Q: What is the target, and where does the binder sit?

A: It is a STAS/SEC14 domain-containing protein from Pseudomonadota, possibly just one domain of it. The binder, a nanobody, covers largely hydrophobic strands and their neighboring loops, with several charged residues nearby.

Q: Here is the target: MTIELKPVKIDTGSPDEEGRLAFAGDRLVAVLVLLSDEHAEAGKWFLEAGFGKLNVRPEPVFRDLAEASRWIEAQLKRALF

And the starting nanobody: EVQLVESGGGLVKPGGSLRLSCAASGFGVGDDDMFWFRQAPGKEREFVSAILSSGLTLYADSVKGRFTISRDNAKNSLYLQMNSLRAEDTAVYYCVTVQQVNGEARMYWGQGTLVTVSS

Co-folded model of the target and the binder:
């Protein structure tokens, strides 16, 4: 399963506020946001919204988009036992 | 039952403005993440804007600064104010929400409203 990340902008009045929409095929599965300088983990990616299996608490933080994509793929493949 | 009904589309000249509305029923617009997507003829559906239940708003690069998403919880409606319209904005615009149903995410789409930007 291939996860596509599409860039989006967050409306904070700054053009540098970045997010990503994560798609599995044509299905929106997550929204990721880049944590700002005011956050303890600035420069990392936060799961702002997760849908279905990705609707987890606490929402994870990822070092980079590759880690986020791998995590999303793993969650979508998870089966109930 | 979840229903989304878009309105406000029409023919407008380049540089003009339109305001799209989406009347929601079966859920509260403030309780779920709300999205605008669009589909131009012969192209895939693409993201336009979102307002998350947290209040955070998101925009595609191509529309940021020109489009504004908002909601009115009392009227249970979602809006998209579109300014400085360009021919490239011509598309059917869809109101969308994603809900958890029995632990499964489901996307609900409206029927769409056509926006045509032409001289």
């Amino acid at each position: 399963m291939t996860i596509e990340l599409k860039p989006v902008k967050i409306d904070t009045g700054s053009p540098d506020e970045e997010g990503r929409l994560a798609f599995a095929g044509d299905r929106l599965v997550a929204v990721l946001v880049l944590l700002s300088d005011e956050h303890a983990e600035a420069g990392k990616w936060f799961l702002e919204a997760g849908f279905g299996k990705l609707n987890v608490r606490p929402e994870p933080v990822f070092r980079d988009l590759a880690e986020a994509s791998r995590w999303i793929e793993a969650q979508l493949k998870r089966a109930l036992f | 039952e979840v229903q989304l009904v878009e309105s406000g589309g029409g023919l407008v000249k380049p540089g003009g403005s339109l305001r799209l509305s989406c009347a929601a029923s079966g859920f509260g617009v403030g309780d779920d993440d709300m999205f605008w997507f669009r589909q131009a003829p012969g192209k895939e559906r693409e993201f336009v804007s979102a307002i998350l239940s947290s209040g955070l708003t998101l925009y595609a690069d191509s529309v940021k600064g020109r489009f504004t998403i908002s909601r009115d919880n009392a009227k249970n409606s979602l809006y998209l104010q579109m300014n400085s319209l360009r021919a490239e904005d011509t598309a059917v615009y869809y109101c969308v929400t994603v809900q958890q149903v029995n632990g499964e995410a489901r996307m609900y789409w409206g029927q769409g409203t056509l926006v045509t930007v032409s001289s």

How should I read the comparisons?

A: All structures and binding outcomes here are computed, not measured. Numbering is sequential along each chain, with no antibody scheme. Each design modifies the running best, initially the starting nanobody.

Q: Would the L58Q variant outcompete the running best?

A: No, it is predicted to lose badly. Leu58 in CDR2 rests against the target's Ile10, and with glutamine no reliable bound pose emerges. A polar amide probably suits that hydrophobic surface poorly.

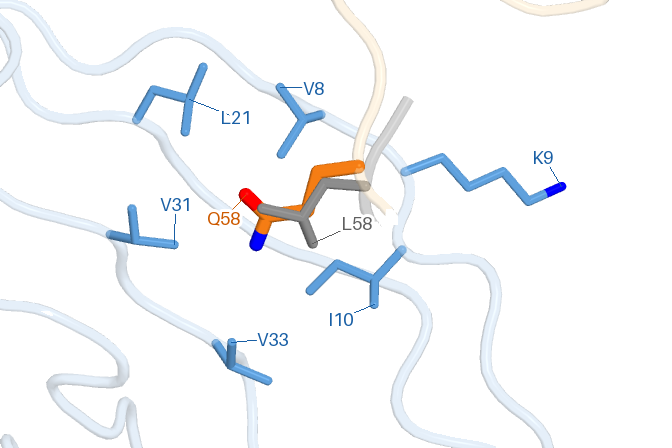
L58Q, with the old side chain gray, the new one orange, and target residues including Ile10 and Val31 blue. Each close-up shows one of several predicted models, with close polar atoms joined by dashes; the description keeps to bonds found in a majority of the models.

Q: What is your verdict on V98N+M107V: help, hindrance or neither?

A: A large predicted hindrance. In CDR3, Val98 touches the target's Phe51, and Met107 its Arg27 and Leu28. The variant cannot be placed confidently. Added polarity or shortened reach could each be responsible.

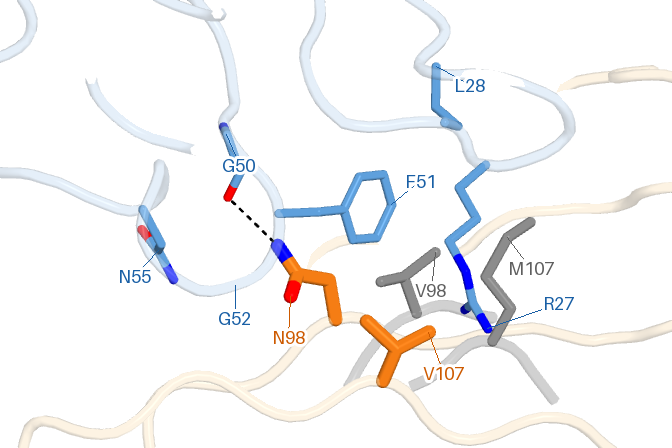
V98N+M107V beside target Arg27, Leu28 and Phe51.

Q: What would you anticipate from L52D+T57H?

A: A steep decline in modelled binding. The binder's Leu52 grazes target Val31 and Glu48, while its Thr57 shares a backbone hydrogen bond with target Asp11. The new pose is uncertain. Aspartate might repel Glu48, but neither mutation is isolated.

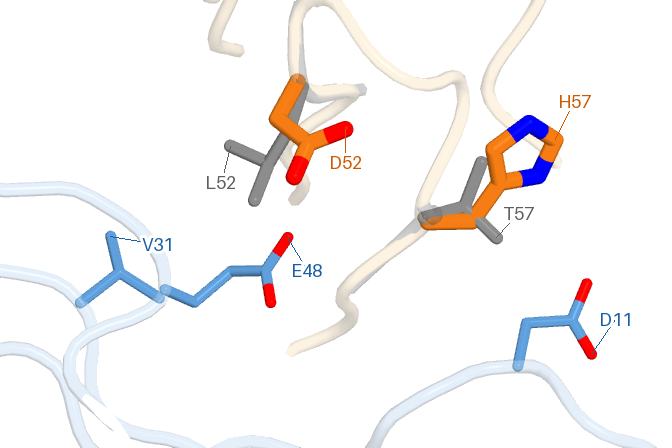
L52D+T57H laid onto the earlier design's pose, with target Asp11, Val31 and Glu48.

Q: Would L52K hurt how this binder sticks?

A: Yes, it's predicted to hurt greatly, leaving no dependable pose. Lysine could in principle pair with the target's Glu48, but opposite charge apparently cannot replace leucine's light hydrophobic contact.

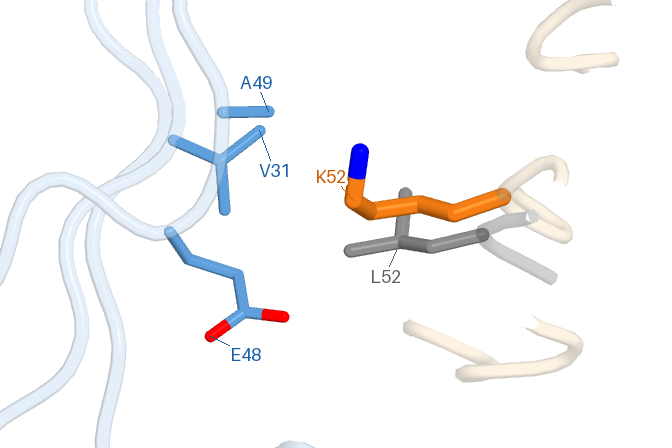
L52K near target Val31, Glu48 and Ala49.

Q: Would L52T+L58V beat the running best?

A: No, it is expected to fall far behind, with no settled placement. Both leucines become shorter, beta-branched residues, which may not reach the target's Val31 and Ile10.

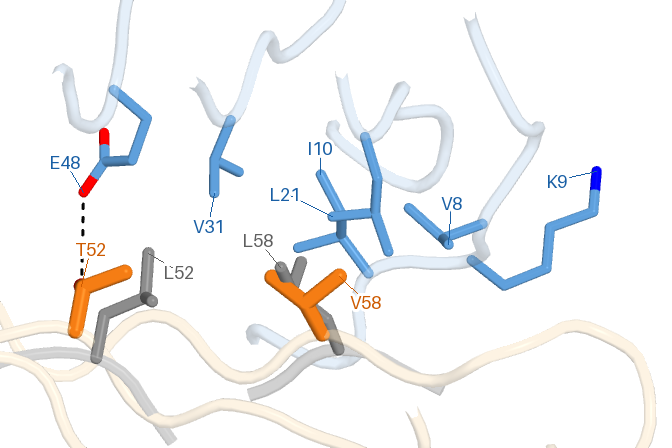
L52T+L58V with target Ile10, Val31 and Glu48.

Q: Is L56I+A105D a help, a hindrance or neither?

A: A major hindrance, by prediction. The binder's Leu56 lies against target Ile10 and Glu48, and its Ala105 against target Phe51. The variant has no trustworthy pose; altered branching or a charge beside the aromatic ring could be the cause.

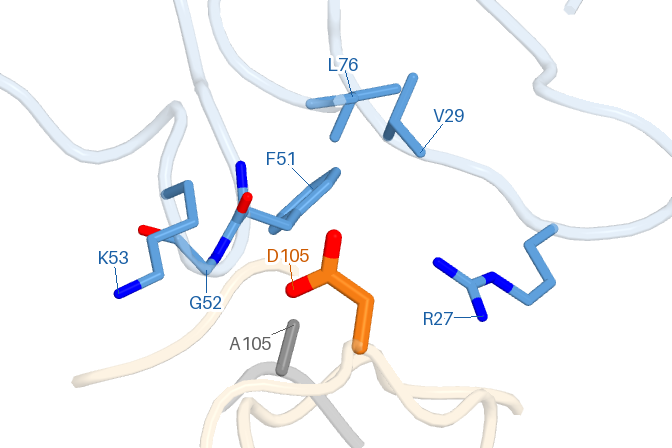
A105D with target Arg27, Val29 and Phe51.

Q: What outcome would you expect from D33L?

A: A decline in predicted binding. Either residue at this CDR1 position contacts the target's Phe51. The binder's Gln100 gains a hydrogen bond to target Gly52, while its Leu56 loses contact with target Glu48. Leucine may shift the fit, though the contacts give no clear explanation.

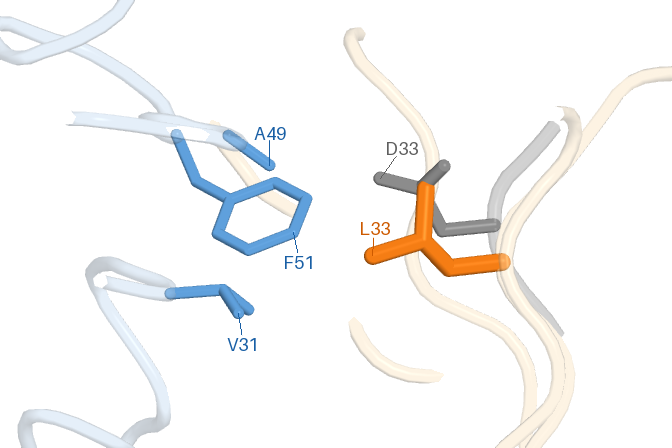
D33L beside target Val31, Ala49 and Phe51.

Q: Would L52S hurt binding?

A: Yes, it's predicted to hurt severely, and no convincing pose remains. Leu52 only brushes the target's Val31 and Glu48, yet every replacement design fares badly. Its hydrophobic bulk may also support CDR2's shape.

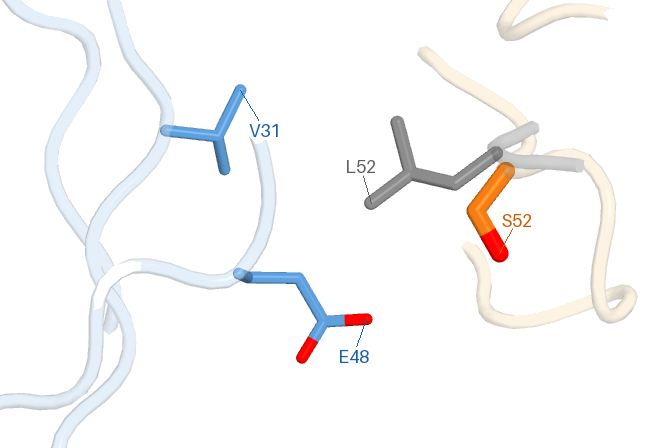
L52S laid onto the earlier design's pose, with target Val31 and Glu48.

Q: Would L58S outcompete the running best?

A: No, it is predicted to lose. Serine hydrogen-bonds to the backbone of the target's Lys9 but gives up leucine's packing against target Ile10, apparently a poor trade.

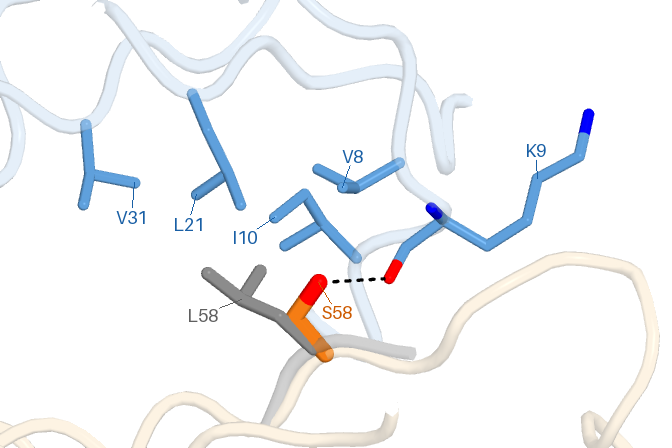
L58S with target Lys9, Ile10 and Val31.

Q: Could you give me your verdict on L56W+L58F?

A: A predicted hindrance. The binder's Phe58 keeps target Ile10 and adds Val31 and Val33, but its Trp56 leaves target Ile10 and Glu48 for Thr12. Larger side chains need not fit better, though the two effects cannot be separated.

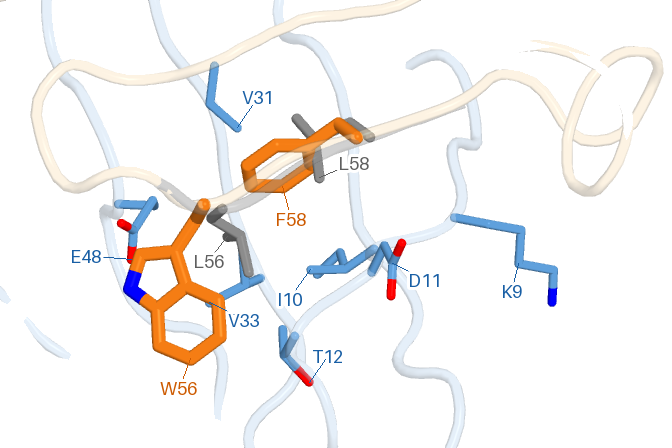
L56W+L58F among target Ile10, Thr12, Val31, Val33 and Glu48.

Q: With Q100D in the binder, what would you anticipate?

A: An improvement in predicted binding. Gln100 in CDR3 simply rests on the target's Gly52. Aspartate keeps that contact and hydrogen-bonds to the Gly52 backbone and target Asn55, so its short carboxylate seems well placed as an acceptor. The binder's Ala105 also gains contact with target Arg27. This becomes the running best.

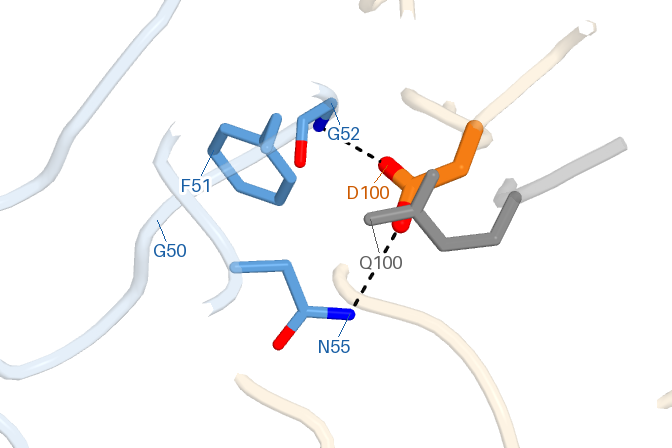
Q100D beside target Gly52 and Asn55.

Q: Would S53K+T57L hurt how it sticks?

A: No, it's actually predicted to help. Binder position 53 has no steady target contact before or after, and Leu57 retains the backbone bond to target Asp11. The binder's Ser54 gains a hydrogen bond to target Glu48, suggesting a subtle adjustment of CDR2. Both mutations carry forward with Q100D.

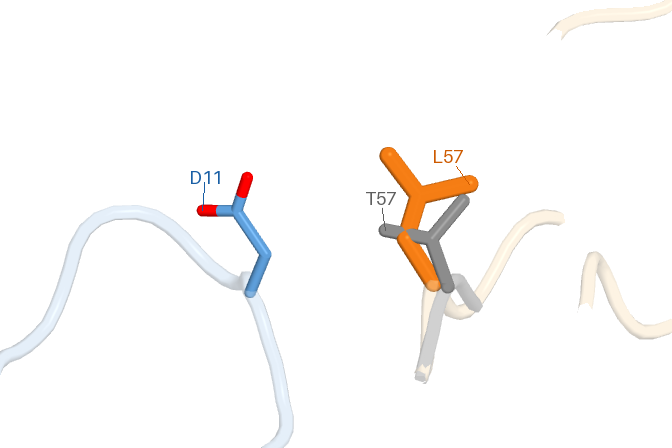
T57L beside target Asp11.

Q: Would F35Y+L57N win against the running best?

A: No, it is expected to lose. The binder's Tyr35 still meets target Leu28, and its Asn57 keeps the backbone bond to target Asp11, so the contacts don't explain the loss.

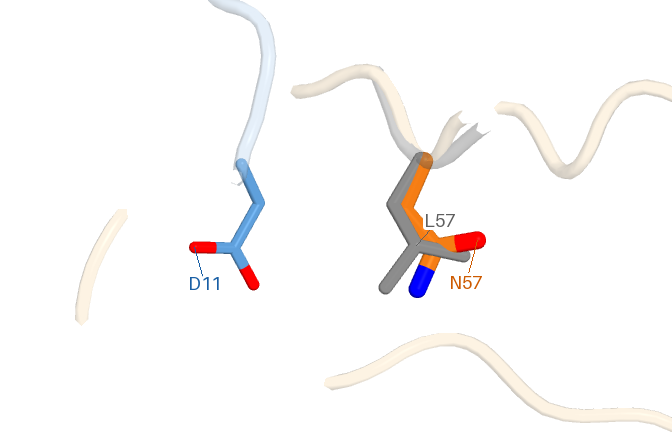
L57N, from the paired mutation, beside target Asp11.

Q: And L57N alone: help, hindrance or neither?

A: Neither, really, in the prediction. The bond to target Asp11 persists, as it uses backbone atoms. That points to F35Y in the previous loss, perhaps because its hydroxyl sits poorly near the target's hydrophobic Leu28. The running best keeps Leu57.

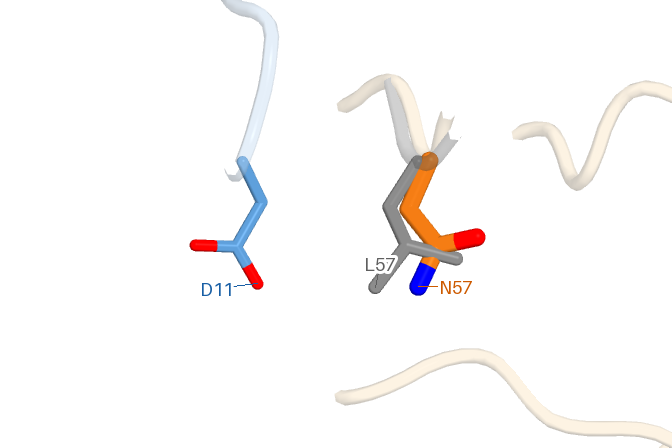
L57N alone beside target Asp11.

Q: What would you expect from A105K?

A: A sharp decline in computed binding. Ala105 nestles against the target's Phe51 and Arg27, hydrogen-bonding to the latter through its own backbone. Lysine keeps Phe51 and bonds to target Leu28's backbone, but brings positive charge close to Arg27. Repulsion probably explains why that arginine loses both its salt bridge with the binder's Glu104 and its packing with the binder's Met107.

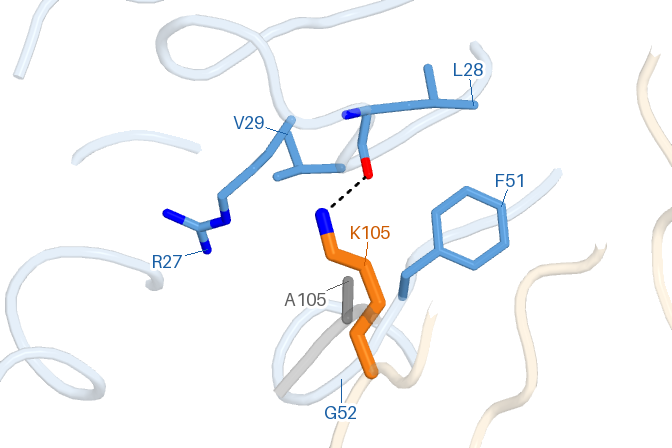
A105K with target Arg27, Leu28 and Phe51.

Q: Would L56N+L58Q hurt binding?

A: Yes, it's predicted to hurt a great deal. Both leucines cover the target's Ile10, and with two polar amides no reliable pose appears, echoing L58Q alone.

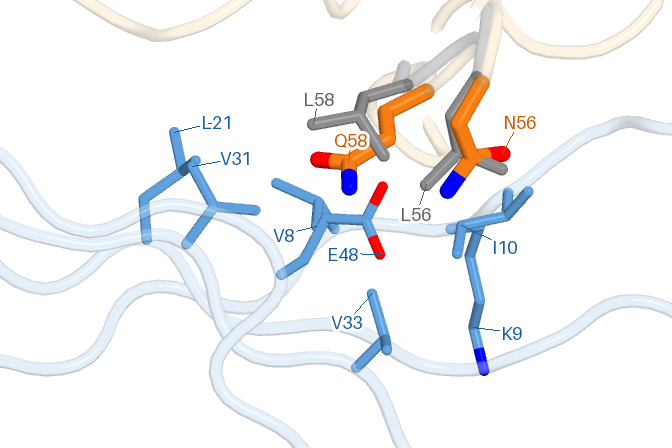
L56N+L58Q around target Ile10, Val31 and Glu48.

Q: Would D32N+D33A outcompete the running best?

A: Yes, the prediction says it would. Binder position 32 has no steady target contact either way, and Ala33 still touches target Phe51. The binder's Leu52 and Leu58 now pack against target Val31. Removing negative charge near this hydrophobic patch may allow closer seating, though neither mutation earns credit alone. Both are kept.

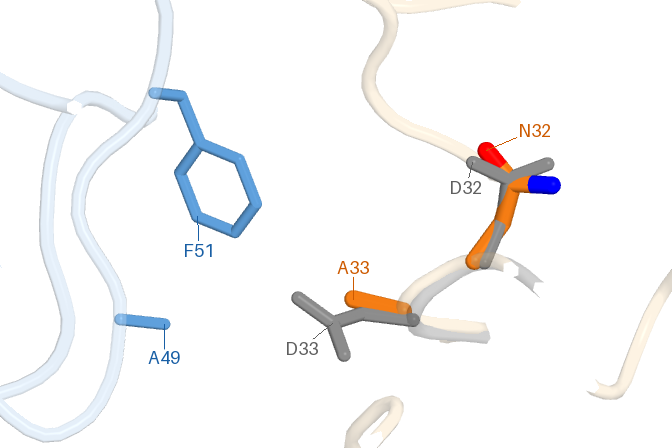
D32N+D33A near target Ala49 and Phe51.

Q: What is your verdict on D100Y?

A: A large predicted hindrance. Tyrosine still touches the target's Gly52 but loses aspartate's hydrogen bonds to it and to Asn55. The backbone bond from binder Gly103 to target Lys53 also goes, as do the contacts of binder Leu52 and Ser54 with target Glu48. The bulky ring may displace more than its own loop.

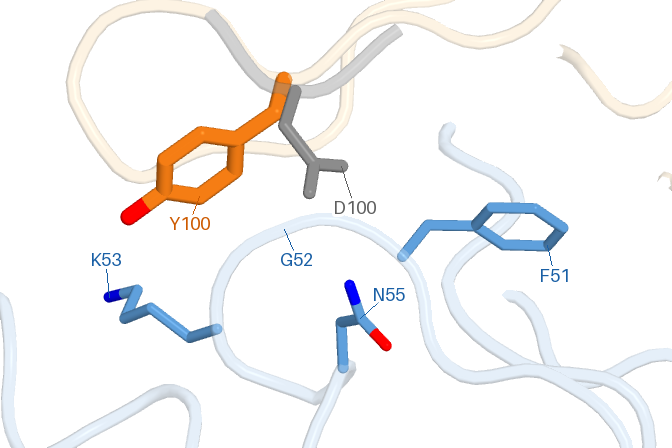
D100Y beside target Gly52, Lys53 and Asn55.

Q: Which design ranks highest overall?

A: The one carrying D32N+D33A+S53K+T57L+Q100D, predicted to bind far better than the start, with a confidently modelled interface.

Its sequence is: EVQLVESGGGLVKPGGSLRLSCAASGFGVGDNAMFWFRQAPGKEREFVSAILKSGLLLYADSVKGRFTISRDNAKNSLYLQMNSLRAEDTAVYYCVTVQDVNGEARMYWGQGTLVTVSS

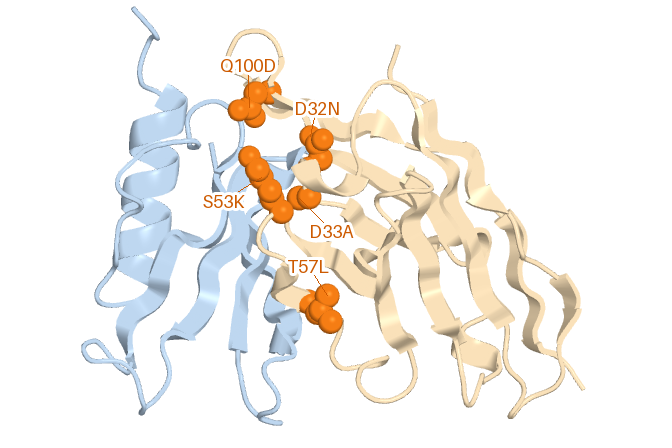
The whole final complex, target pale blue and binder pale orange, with side chains that differ from the start as orange spheres.

Q: What does this target want from a binder?

A: The predictions favor hydrophobic cover for its strands: binder leucines at 52, 56 and 58 over target Ile10 and Val31, and phenylalanines at 35, 37 and 47 over target Leu28, Phe23, Val8 and Leu21. Around the target's Phe51 they favor the binder's compact Ala33, Val98 and Ala105, with its Met107 reaching target Arg27 and Leu28.

They also favor polar anchors: binder Asp100 to target Gly52 and Asn55, binder Ser54 to target Glu48, and binder Glu104 to target Arg27 and Lys53. Binder positions 57, 59 and 103 bond through their backbones, and 57 accepts leucine or asparagine. On the binder, the predictions disfavor polar replacements for those three leucines, tyrosine at 35 or 100, leucine at 33, and positive charge at 105.